A tyrosine on a strand of the target, a bacterial cysteine-rich CPCC domain-containing protein, lay where the VH and VL domains of an antibody Fv met. Around it were an isoleucine, several charged side chains and glycine-containing loops. All structures and outcomes described here were computed, and experiments might show otherwise.

Target sequence: MHHRKQAAGMTSDPQDSPLPCPCCDRKTLGERGGYEICAVCGWEDDGQDDDNADEVLGGPNGALSLTQARVNYRQFGASARERVTRVRPPRPDEL

Starting Fv: VH: QVQLVQSGAEVKKPGASVKVSCKASGYNIEDYALNWMRQAPGQGLEWMGWIKAVFDDIKYADKFQGRVTFTLDTSISTAYMELSRLRSDDTAVYYCARDTKRGASLDYWGQGTLVTVSS VL: DVVMTQSPLSLPVTLGQPASISCRSSQSLVDSRGDNVLHWYLQKPGQSPQLLIYKASDRFSGVPDRFSGSGSGTDFTLKISRVEAEDVGVYYCMQSRRLPFTFGQGTKLEIK

Backbone model:
């Protein structure tokens, strides 16, 4: 059982209550499952996490599964090759 | 106070194009996705896609792919939706709406723009 | 596409009485974290839609507490504990778990 801790949700600002991106683990997301783009890795948060990471959902990440995005981040610093020039390093408060 | 103000009603012939504007105020348009919906007379709502300033991220619903174009001019906080090769069943009220980031729920909507397509 | 089916499509209600609207999805709307990605909107006559409930059960800011949402997976319910005149309009559910986002057909609530 959980309690709602946020005030009525007018906005989600990553700096107010940031959550880890499921791809890179950096605290860049205001809320999970809202299609927010992680500025550090470029993953577009469709709500996938560990238990369906191998699925290709065909949404904003196209043919990319979360599992493959995680591998990509470790290899070349972004969820996908086309995002490499657009992402940024994590800030200290995102680690 | 967040506001989305849309351009006025349009009457078009089949085969023409229409461009609807949506001017945002009270927030930074770069921080939120802007979604486009339409509603045919007496009918329900239909999602057309989104545009995000971040990474110039645009998604079109497949039904509209190839006919619709979203653009964003952040310098004047204004989004645009252009629909081409209009036909009579494109007659609808077109809405822009802001994504809350809470499951992509839509918290603020424009007032709507009636587009009438008739021969 | 995820098909959203609302019932009833027309809902005449006596002022002050409760109302209940059902929304059913063709696929589960639960994400990996257990959230139900289903939202409710009211479109009052001549107005744009307004958000009432997000993520199945969370009331949006300024929405009266006579509105409540419940359900999970594929079956969802919006309840109004005591209908007031200002509640007249068309109620829509919307899913955003999968693209494209899809809406139910709408439920027209009227005072009889």
């Amino acid at each position: 059982m959980h309690h709602r801790k946020q005030a009525a949700g007018m906005t989600s600002d990553p700096q107010d209550s940031p959550l880890p991106c499921p791809c890179c683990d950096r605290k860049t997301l205001g809320e999970r499952g809202g299609y927010e783009i992680c500025a550090v890795c470029g993953w577009e948060d469709d709500g996938q996490d560990d238990d369906n990471a191998d699925e290709v959902l065909g949404g904003p990440n196209g043919a990319l599964s979360l599992t493959q995005a995680r591998v990509n981040y470790r290899q070349f610093g972004a969820s996908a090759r086309e995002r490499v020039t657009r992402v940024r390093p994590p800030r200290p408060d995102e680690l | 106070q967040v506001q989305l103000v849309q351009s006025g009603a349009e009457v078009k012939k089949p085969g023409a194009s229409v461009k609807v504007s949506c001017k945002a105020s009270g927030y930074n348009i770069e921080d939120y996705a802007l979604n486009w919906m339409r509603q045919a007379p007496g009918q329900g709502l239909e999602w057309m896609g989104w545009i995000k300033a971040v990474f110039d991220d645009i998604k079109y619903a497949d039904k509209f792919q190839g006919r619709v174009t979203f653009t964003l001019d952040t310098s004047i906080s204004t989004a645009y939706m252009e629909l081409s090769r209009l036909r009579s069943d494109d007659t609808a009220v077109y809405y822009c709406a802001r994504d809350t980031k809470r499951g992509a729920s839509l918290d603020y909507w424009g007032q709507g723009t009636l587009v009438t397509v008739s021969s | 596409d995820v098909v959203m089916t609302q019932s009833p499509l027309s809902l005449p209600v006596t002022l002050g009485q409760p109302a209940s609207i059902s929304c059913r999805s063709s696929q589960s709307l639960v994400d990996s974290r257990g959230d139900n990605v289903l939202h409710w909107y009211l479109q009052k006559p001549g107005q744009s839609p307004q958000l009432l409930i997000y993520k199945a059960s969370d009331r949006f800011s300024g929405v009266p507490d006579r509105f409540s949402g419940s359900g999970s997976g594929t079956d969802f319910t919006l309840k109004i504990s005591r209908v007031e005149a200002e509640d007249v309009g068309v109620y829509y559910c919307m899913q955003s778990r999968r693209l494209p986002f899809t809406f139910g057909q709408g439920t027209k609530l009227e005072i009889k």

Numbering runs sequentially along each chain and follows no antibody scheme. Binder residues are marked VH or VL, and unmarked residues, such as that tyrosine, Tyr35, belong to the target. Each mutant was made from, and compared with, the best design so far, called the baseline.

## Mutant 1: VH Phe55Met

VH Phe55, in CDR-H2, rested against Ile37, Gly42, Arg83, Arg86 and Val87. Its replacement by methionine improved predicted binding, and the mutant became the baseline. Methionine kept these partners and also reached Ala39, suggesting that a flexible nonpolar chain followed the surface more closely than a rigid ring.

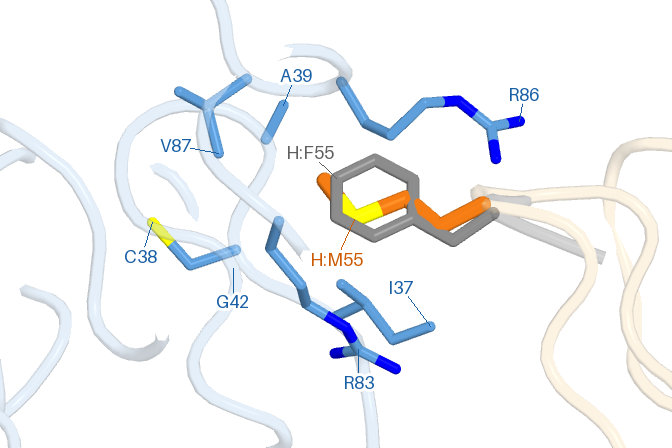
VH Phe55Met beside Ile37, Ala39, Arg83, Arg86 and Val87, with the old side chain gray, the new one orange and target residues blue. The close-ups each come from a single predicted structure, whose polar contacts are dashed; a bond that most other predictions lack is treated as absent in the text.

## Mutant 2: VL Phe60Ala

VL Phe60, in CDR-L2, had no lasting contact with the target. In modelled binding, the alanine mutant was essentially unchanged, and it was not kept. Alanine also stayed out of the interface, which probably explains the tolerance. A hydrogen bond from VL Ser32 to Asn52 disappeared at no evident cost.

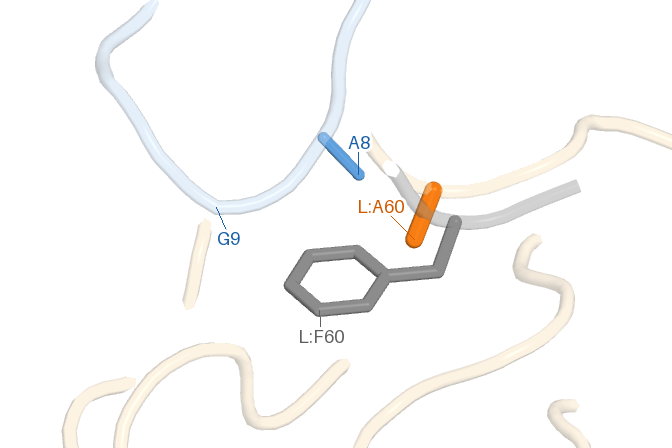
VL Phe60Ala, shown with target Ala8 and Gly9.

## Mutant 3: VH Lys52Tyr

VH Lys52 hydrogen-bonded to the Tyr35 backbone, lay against Ile37 and formed a salt bridge with Glu44. The predicted effect of tyrosine here was strongly negative, and the Fv could no longer be placed reliably on the target. A bulky neutral ring presumably could not substitute for a slender chain ending in a positive charge.

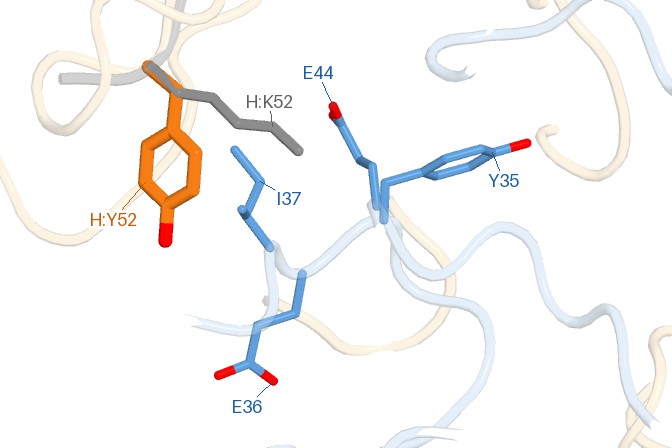
VH Lys52Tyr laid onto the baseline pose, with Tyr35, Glu36, Ile37 and Glu44.

## Mutant 4: VH Arg102Lys

VH Arg102, in CDR-H3, leaned on Glu31. The lysine mutant was predicted to be about indistinguishable from the baseline, which was retained. Lysine preserved both the contact and the positive charge, a likely reason for the tie. Elsewhere, VL Ser32 lost its packing with Asp49 and its bond to Asn52, and VL Arg97 its bond to the Asp46 backbone.

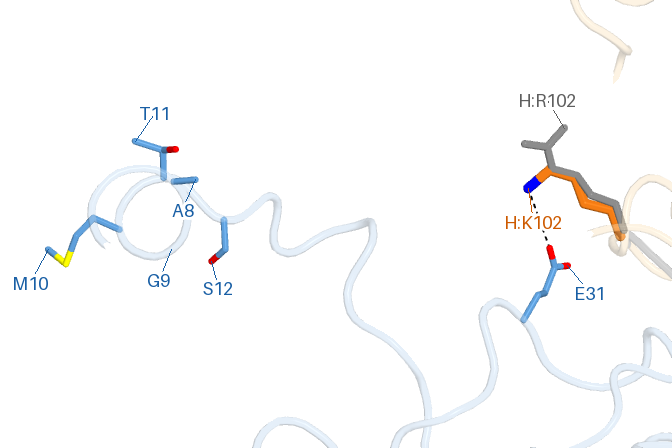
VH Arg102Lys, with Glu31 and the target segment from Ala8 to Ser12.

## Mutant 5: VH Val54Ser

VH Val54 made a nonpolar contact with Ile37. By the model's reckoning, the serine mutant was a weaker binder than the baseline. Serine only grazed Ile37, and the bond from VL Ser32 to Asn52 was lost. The smaller, polar side chain probably left part of the isoleucine uncovered.

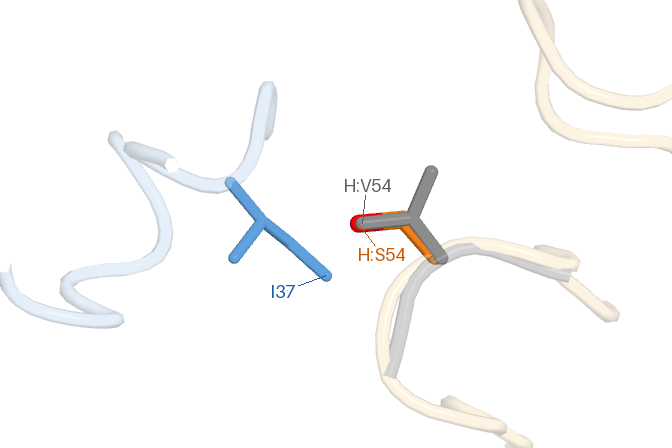
VH Val54Ser beside target Ile37.

## Mutant 6: VH Lys52Val

Valine replaced the lysine that engaged Tyr35, Ile37 and Glu44. In silico, affinity fell sharply, and no dependable binding geometry emerged. Although valine is a reasonable neighbor for isoleucine, its side chain offers neither a hydrogen bond nor a charge. As with tyrosine, the loss of the ammonium group was the likely cause.

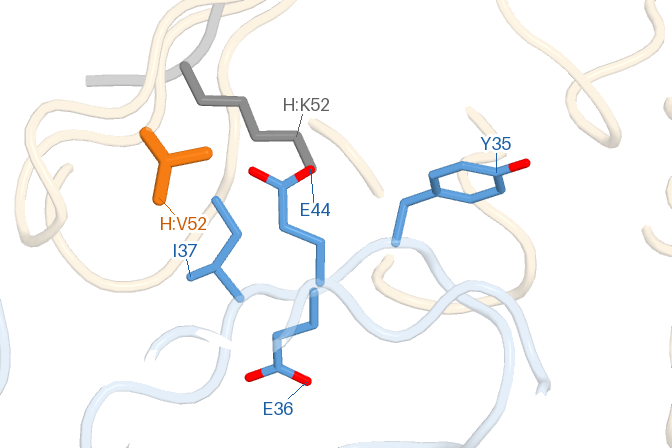
VH Lys52Val, with Tyr35, Glu36, Ile37 and Glu44.

## Mutant 7: VL Ser96Asn/Phe101Leu

Both original CDR-L3 residues met Tyr35, VL Ser96 through a hydrogen bond from its own backbone and VL Phe101 through packing. The double replacement gave much poorer predicted binding and left the arrangement of the complex uncertain. Asparagine may have crowded the loop, or leucine may have supported the tyrosine less well, but the effects could not be separated.

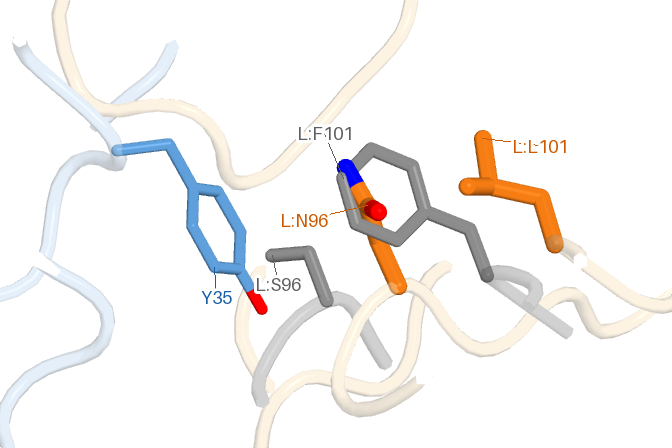
VL Ser96Asn/Phe101Leu around target Tyr35.

## Mutant 8: VH Tyr32Met/VL Arg97Met

VH Tyr32 only brushed Met10, whereas VL Arg97 hydrogen-bonded to the Asp46 backbone and, through its own backbone, to Tyr35. In computed binding, the double mutant was severely impaired.

The Fv shifted, bringing VH Lys59 near the similarly charged Arg83 and ending the packing of VL Ser32 against Asp49. VH Met32 found no stable partner, while VL Met97 kept only the bond to Tyr35. Losing the link to Asp46 was unlikely to be the whole explanation, since mutant 4 had tolerated that, and neither replacement was tested alone.

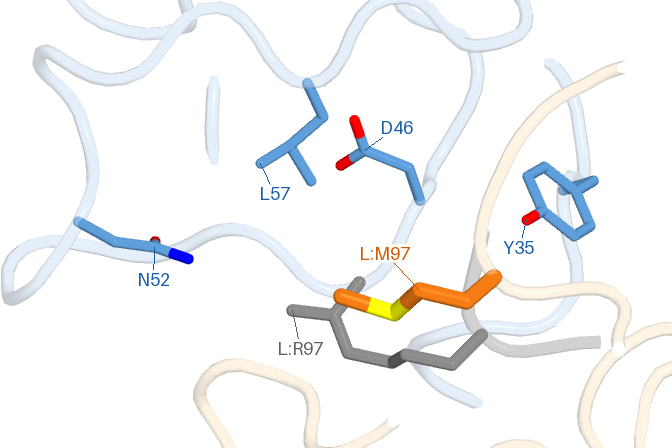
VL Arg97Met, with Tyr35, Asp46, Asn52 and Leu57.

## Mutant 9: VH Met55Phe/Arg102Lys

VH Met55 covered Ile37, Ala39, Gly42, Arg83, Arg86 and Val87, and VH Arg102 touched Glu31. The predicted effect of replacing both was about neutral, so the baseline stood. Phenylalanine gave up only Ala39, and lysine stayed against Glu31. The contacts did not explain why undoing the first mutant carried no clear penalty, so the advantage of methionine may depend on context.

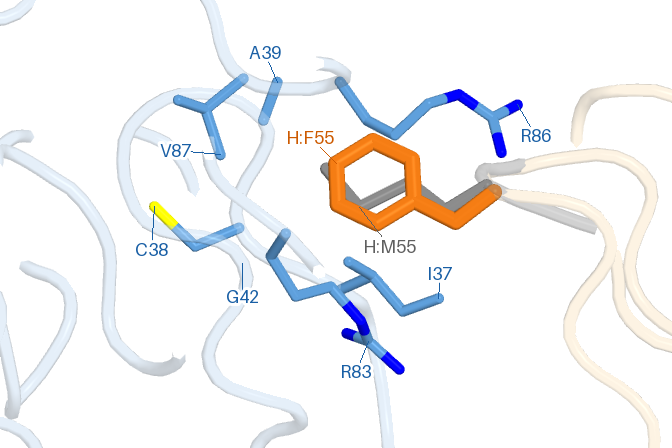
VH Met55Phe, with Ile37, Ala39, Gly42, Arg83, Arg86 and Val87.

## Mutant 10: VL Ser32Leu

VL Ser32, in CDR-L1, nestled against Gln48 and Asp49 in a target loop, hydrogen-bonding to the backbones of Gly47 and Asp49 and to Asp51 and Asn52. The leucine mutant was expected to bind far more loosely than the baseline. Its position on the target was unresolved. Leucine lacks a hydroxyl and was probably too large for this polar niche.

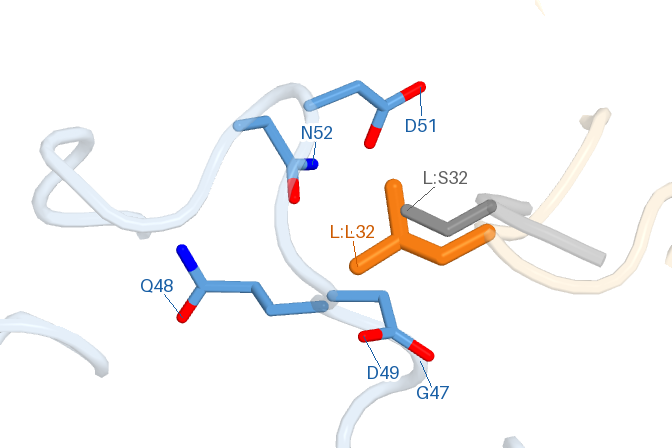
VL Ser32Leu laid onto the baseline pose, with Gly47, Gln48, Asp49, Asp51 and Asn52.

## Mutant 11: VH Lys52Leu/Met55Trp

Both original residues touched Ile37, with VH Lys52 also holding Tyr35 and Glu44, and VH Met55 extending across the patch around Val87. The model judged the double mutant a much weaker binder and gave no trustworthy complex. Removal of the lysine may have sufficed, given mutants 3 and 6, so little could be concluded about tryptophan.

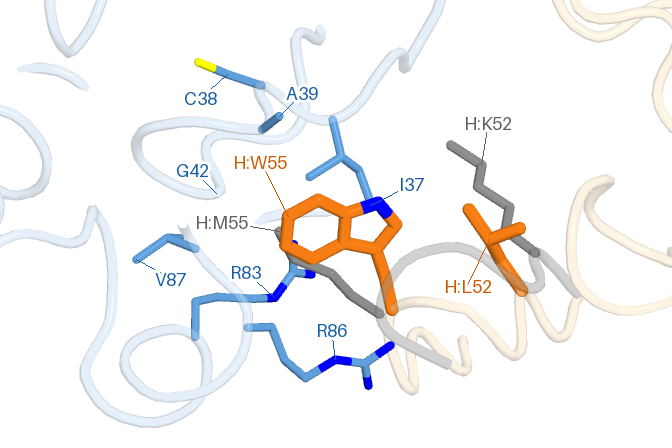
VH Lys52Leu/Met55Trp, with Ile37, Ala39, Gly42, Arg83, Arg86 and Val87.

## Mutant 12: VL Ser32Lys

Lysine replaced the serine that bonded to the target loop from Gly47 to Asn52. Computed affinity dropped steeply. Despite the aspartates in that loop, lysine made no persistent contact, and the Fv moved. VH Trp50 left Tyr35 and Pro60, and VH Lys52 lost its salt bridge to Glu44.

New contacts, from VH Asp31 to Arg91, VH Val54 to Ala39 and the VH Met55 backbone to Arg86, did not compensate. Together with the leucine mutant, this suggested that a small polar side chain mattered more here than complementary charge.

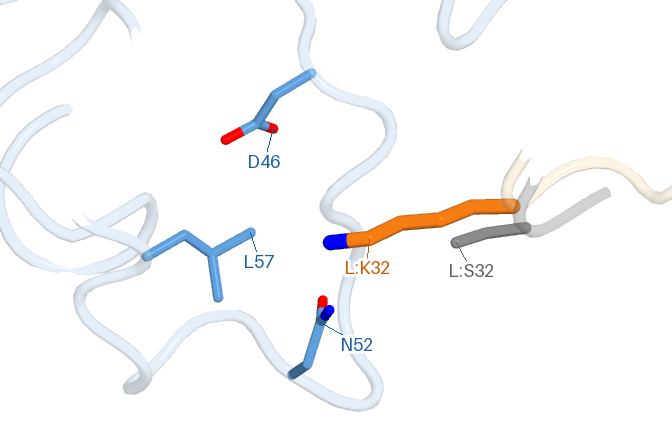
VL Ser32Lys, with the baseline binder laid onto the mutant's pose and Asp46, Asn52 and Leu57 drawn.

## Mutant 13: VH Trp50Val

VH Trp50 lay against both Tyr35 and Pro60. With valine in its place, the prediction was far poorer binding, without a well-defined orientation. An indole offers a broad face to tyrosine and proline rings, and valine was probably too short to span them.

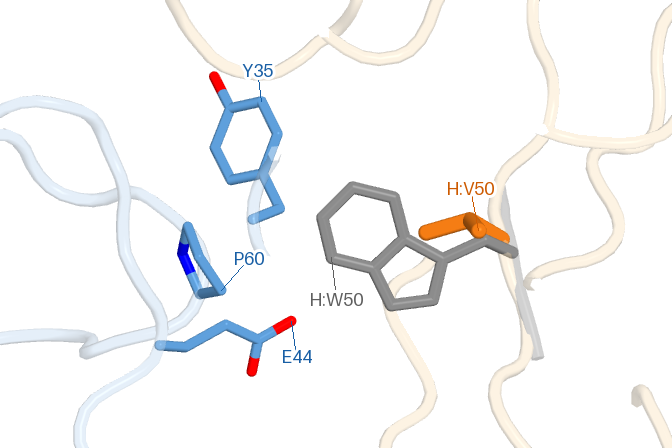
VH Trp50Val laid onto the baseline pose, with Tyr35, Glu44 and Pro60.

## Mutant 14: VH Met55Asp

VH Met55 occupied a mixed patch that included Ile37 and Val87 as well as Arg83 and Arg86. Modelled binding of the aspartate mutant was greatly impaired, and no convincing placement was found. Since methionine and phenylalanine were both accepted, the patch apparently called for nonpolar bulk. The arginines probably could not repay the cost of stripping water from a short carboxylate.

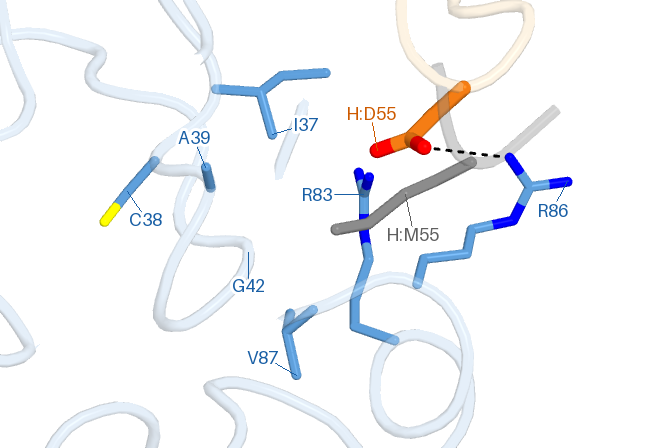
VH Met55Asp, with Ile37, Ala39, Gly42, Arg83, Arg86 and Val87.

## Mutant 15: VH Asp56Thr/Ala104His

VH Asp56 formed a salt bridge with Arg86, and VH Ala104 sat against Tyr35. The computed effect of the pair on binding was strongly negative, leaving no reliable structure to inspect. Threonine removed a charge and histidine added bulk beside the tyrosine, and either or both could have been responsible.

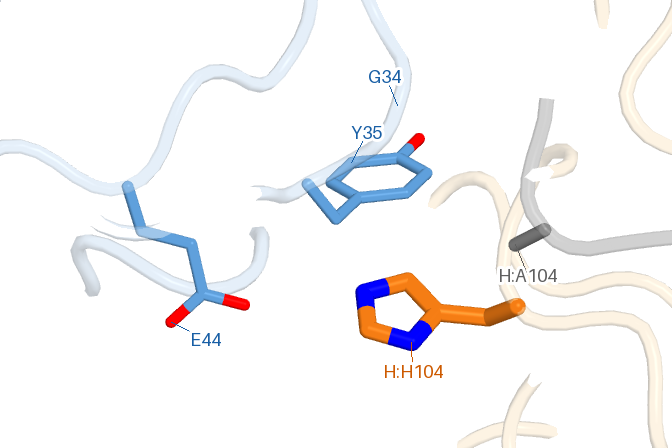
VH Ala104His, with Gly34, Tyr35 and Glu44.

## Mutant 16: VH Arg102Glu

This replacement reversed the charge of the arginine resting on Glu31. The mutant was predicted to bind more loosely than the baseline. The new carboxylate lay close to Glu31, and VL Ser32 lost contacts with Asp49 and Asn52. The same serine contacts had been lost harmlessly in mutant 4, making charge repulsion the likelier cause.

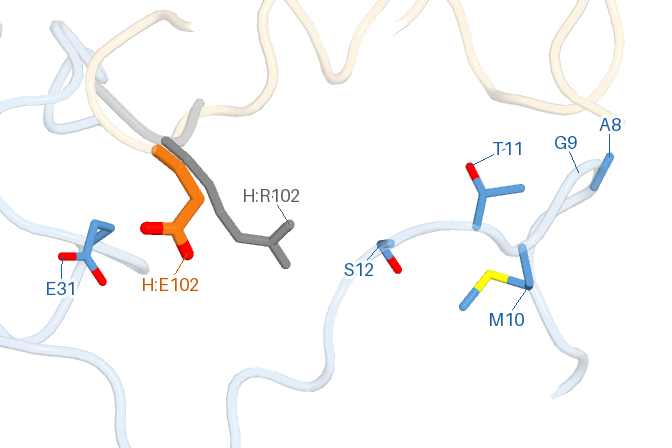
VH Arg102Glu, with Glu31 and the target segment from Ala8 to Ser12.

## Mutant 17: VL Arg33Tyr

VL Arg33 lay against the target's Arg32, with their positive charges close together. By the model's reckoning, the tyrosine mutant was a stronger binder, and it became the baseline.

Tyrosine hydrogen-bonded to Arg32 and the Gln48 backbone while packing against Arg32, Gly47 and Asp49. Nearby, VL Asp31 gained contact with Gly47. The benefit probably came from both relieving the repulsion and adding a ring and hydroxyl that fitted the loop.

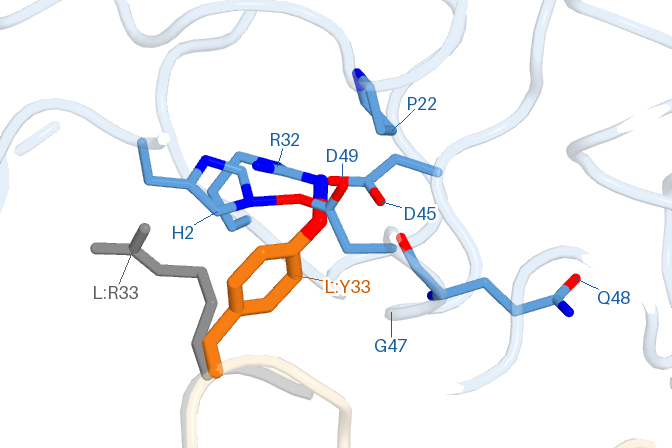
VL Arg33Tyr, with Arg32, Asp45, Gly47, Gln48 and Asp49.

## Mutant 18: VH Asp99Gln/Arg102Lys

In the new baseline, VH Asp99 just reached Gly34, and VH Arg102 both touched Glu31 and formed a salt bridge with it. In silico, the double replacement raised affinity, and both changes were kept.

Lysine preserved the interactions with Glu31, while glutamine lightly touched Gly34 and Tyr35, hardly enough to explain the gain. The earlier neutral result for lysine pointed toward glutamine, perhaps because it removed a negative charge near an acidic surface. Glutamine was never tested alone, however, and the baseline had since changed.

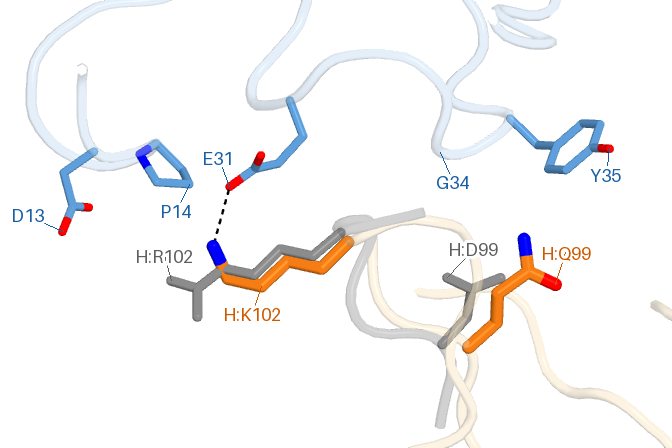
VH Asp99Gln/Arg102Lys, with Glu31, Gly34 and Tyr35.

## The resulting design

Mutant 18 was the best of the series. It carried VH Phe55Met/Asp99Gln/Arg102Lys and VL Arg33Tyr, had a confidently modelled interface and was predicted to bind far better than the starting Fv.

Final Fv: VH: QVQLVQSGAEVKKPGASVKVSCKASGYNIEDYALNWMRQAPGQGLEWMGWIKAVMDDIKYADKFQGRVTFTLDTSISTAYMELSRLRSDDTAVYYCARQTKKGASLDYWGQGTLVTVSS VL: DVVMTQSPLSLPVTLGQPASISCRSSQSLVDSYGDNVLHWYLQKPGQSPQLLIYKASDRFSGVPDRFSGSGSGTDFTLKISRVEAEDVGVYYCMQSRRLPFTFGQGTKLEIK

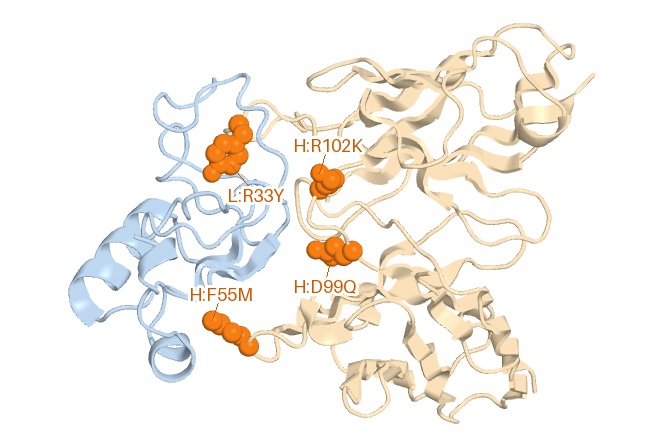
The whole final complex, with the target pale blue, the binder pale orange and side chains that differ from the start as orange spheres.

The predictions favored a binder that enclosed Tyr35 with aromatic residues at VH 50 and VL 101, a small residue at VH 104 and backbone hydrogen bonds from VL 96 and VL 97. Of these, only VH Trp50 was tested singly. Alongside, they favored lysine at VH 52, linking the Tyr35 backbone to Glu44, and nonpolar cover for Ile37 from valine at VH 54 and methionine or phenylalanine at VH 55.

At the polar margins, the preferred residues were serine at VL 32, tyrosine at VL 33 and a positive side chain at VH 102 facing Glu31. Glutamine at VH 99 was favored in combination with VH Lys102, and VH Asp56 retained its salt bridge to Arg86, although neither contribution was isolated.

The predictions argued against removing VH Lys52, shrinking VH Trp50, enlarging VL Ser32, placing small polar residues against Ile37 or setting like charges opposite Glu31 and Arg32. An opposite charge nearby was not enough to justify a charged replacement where the site called for nonpolar packing or a close fit.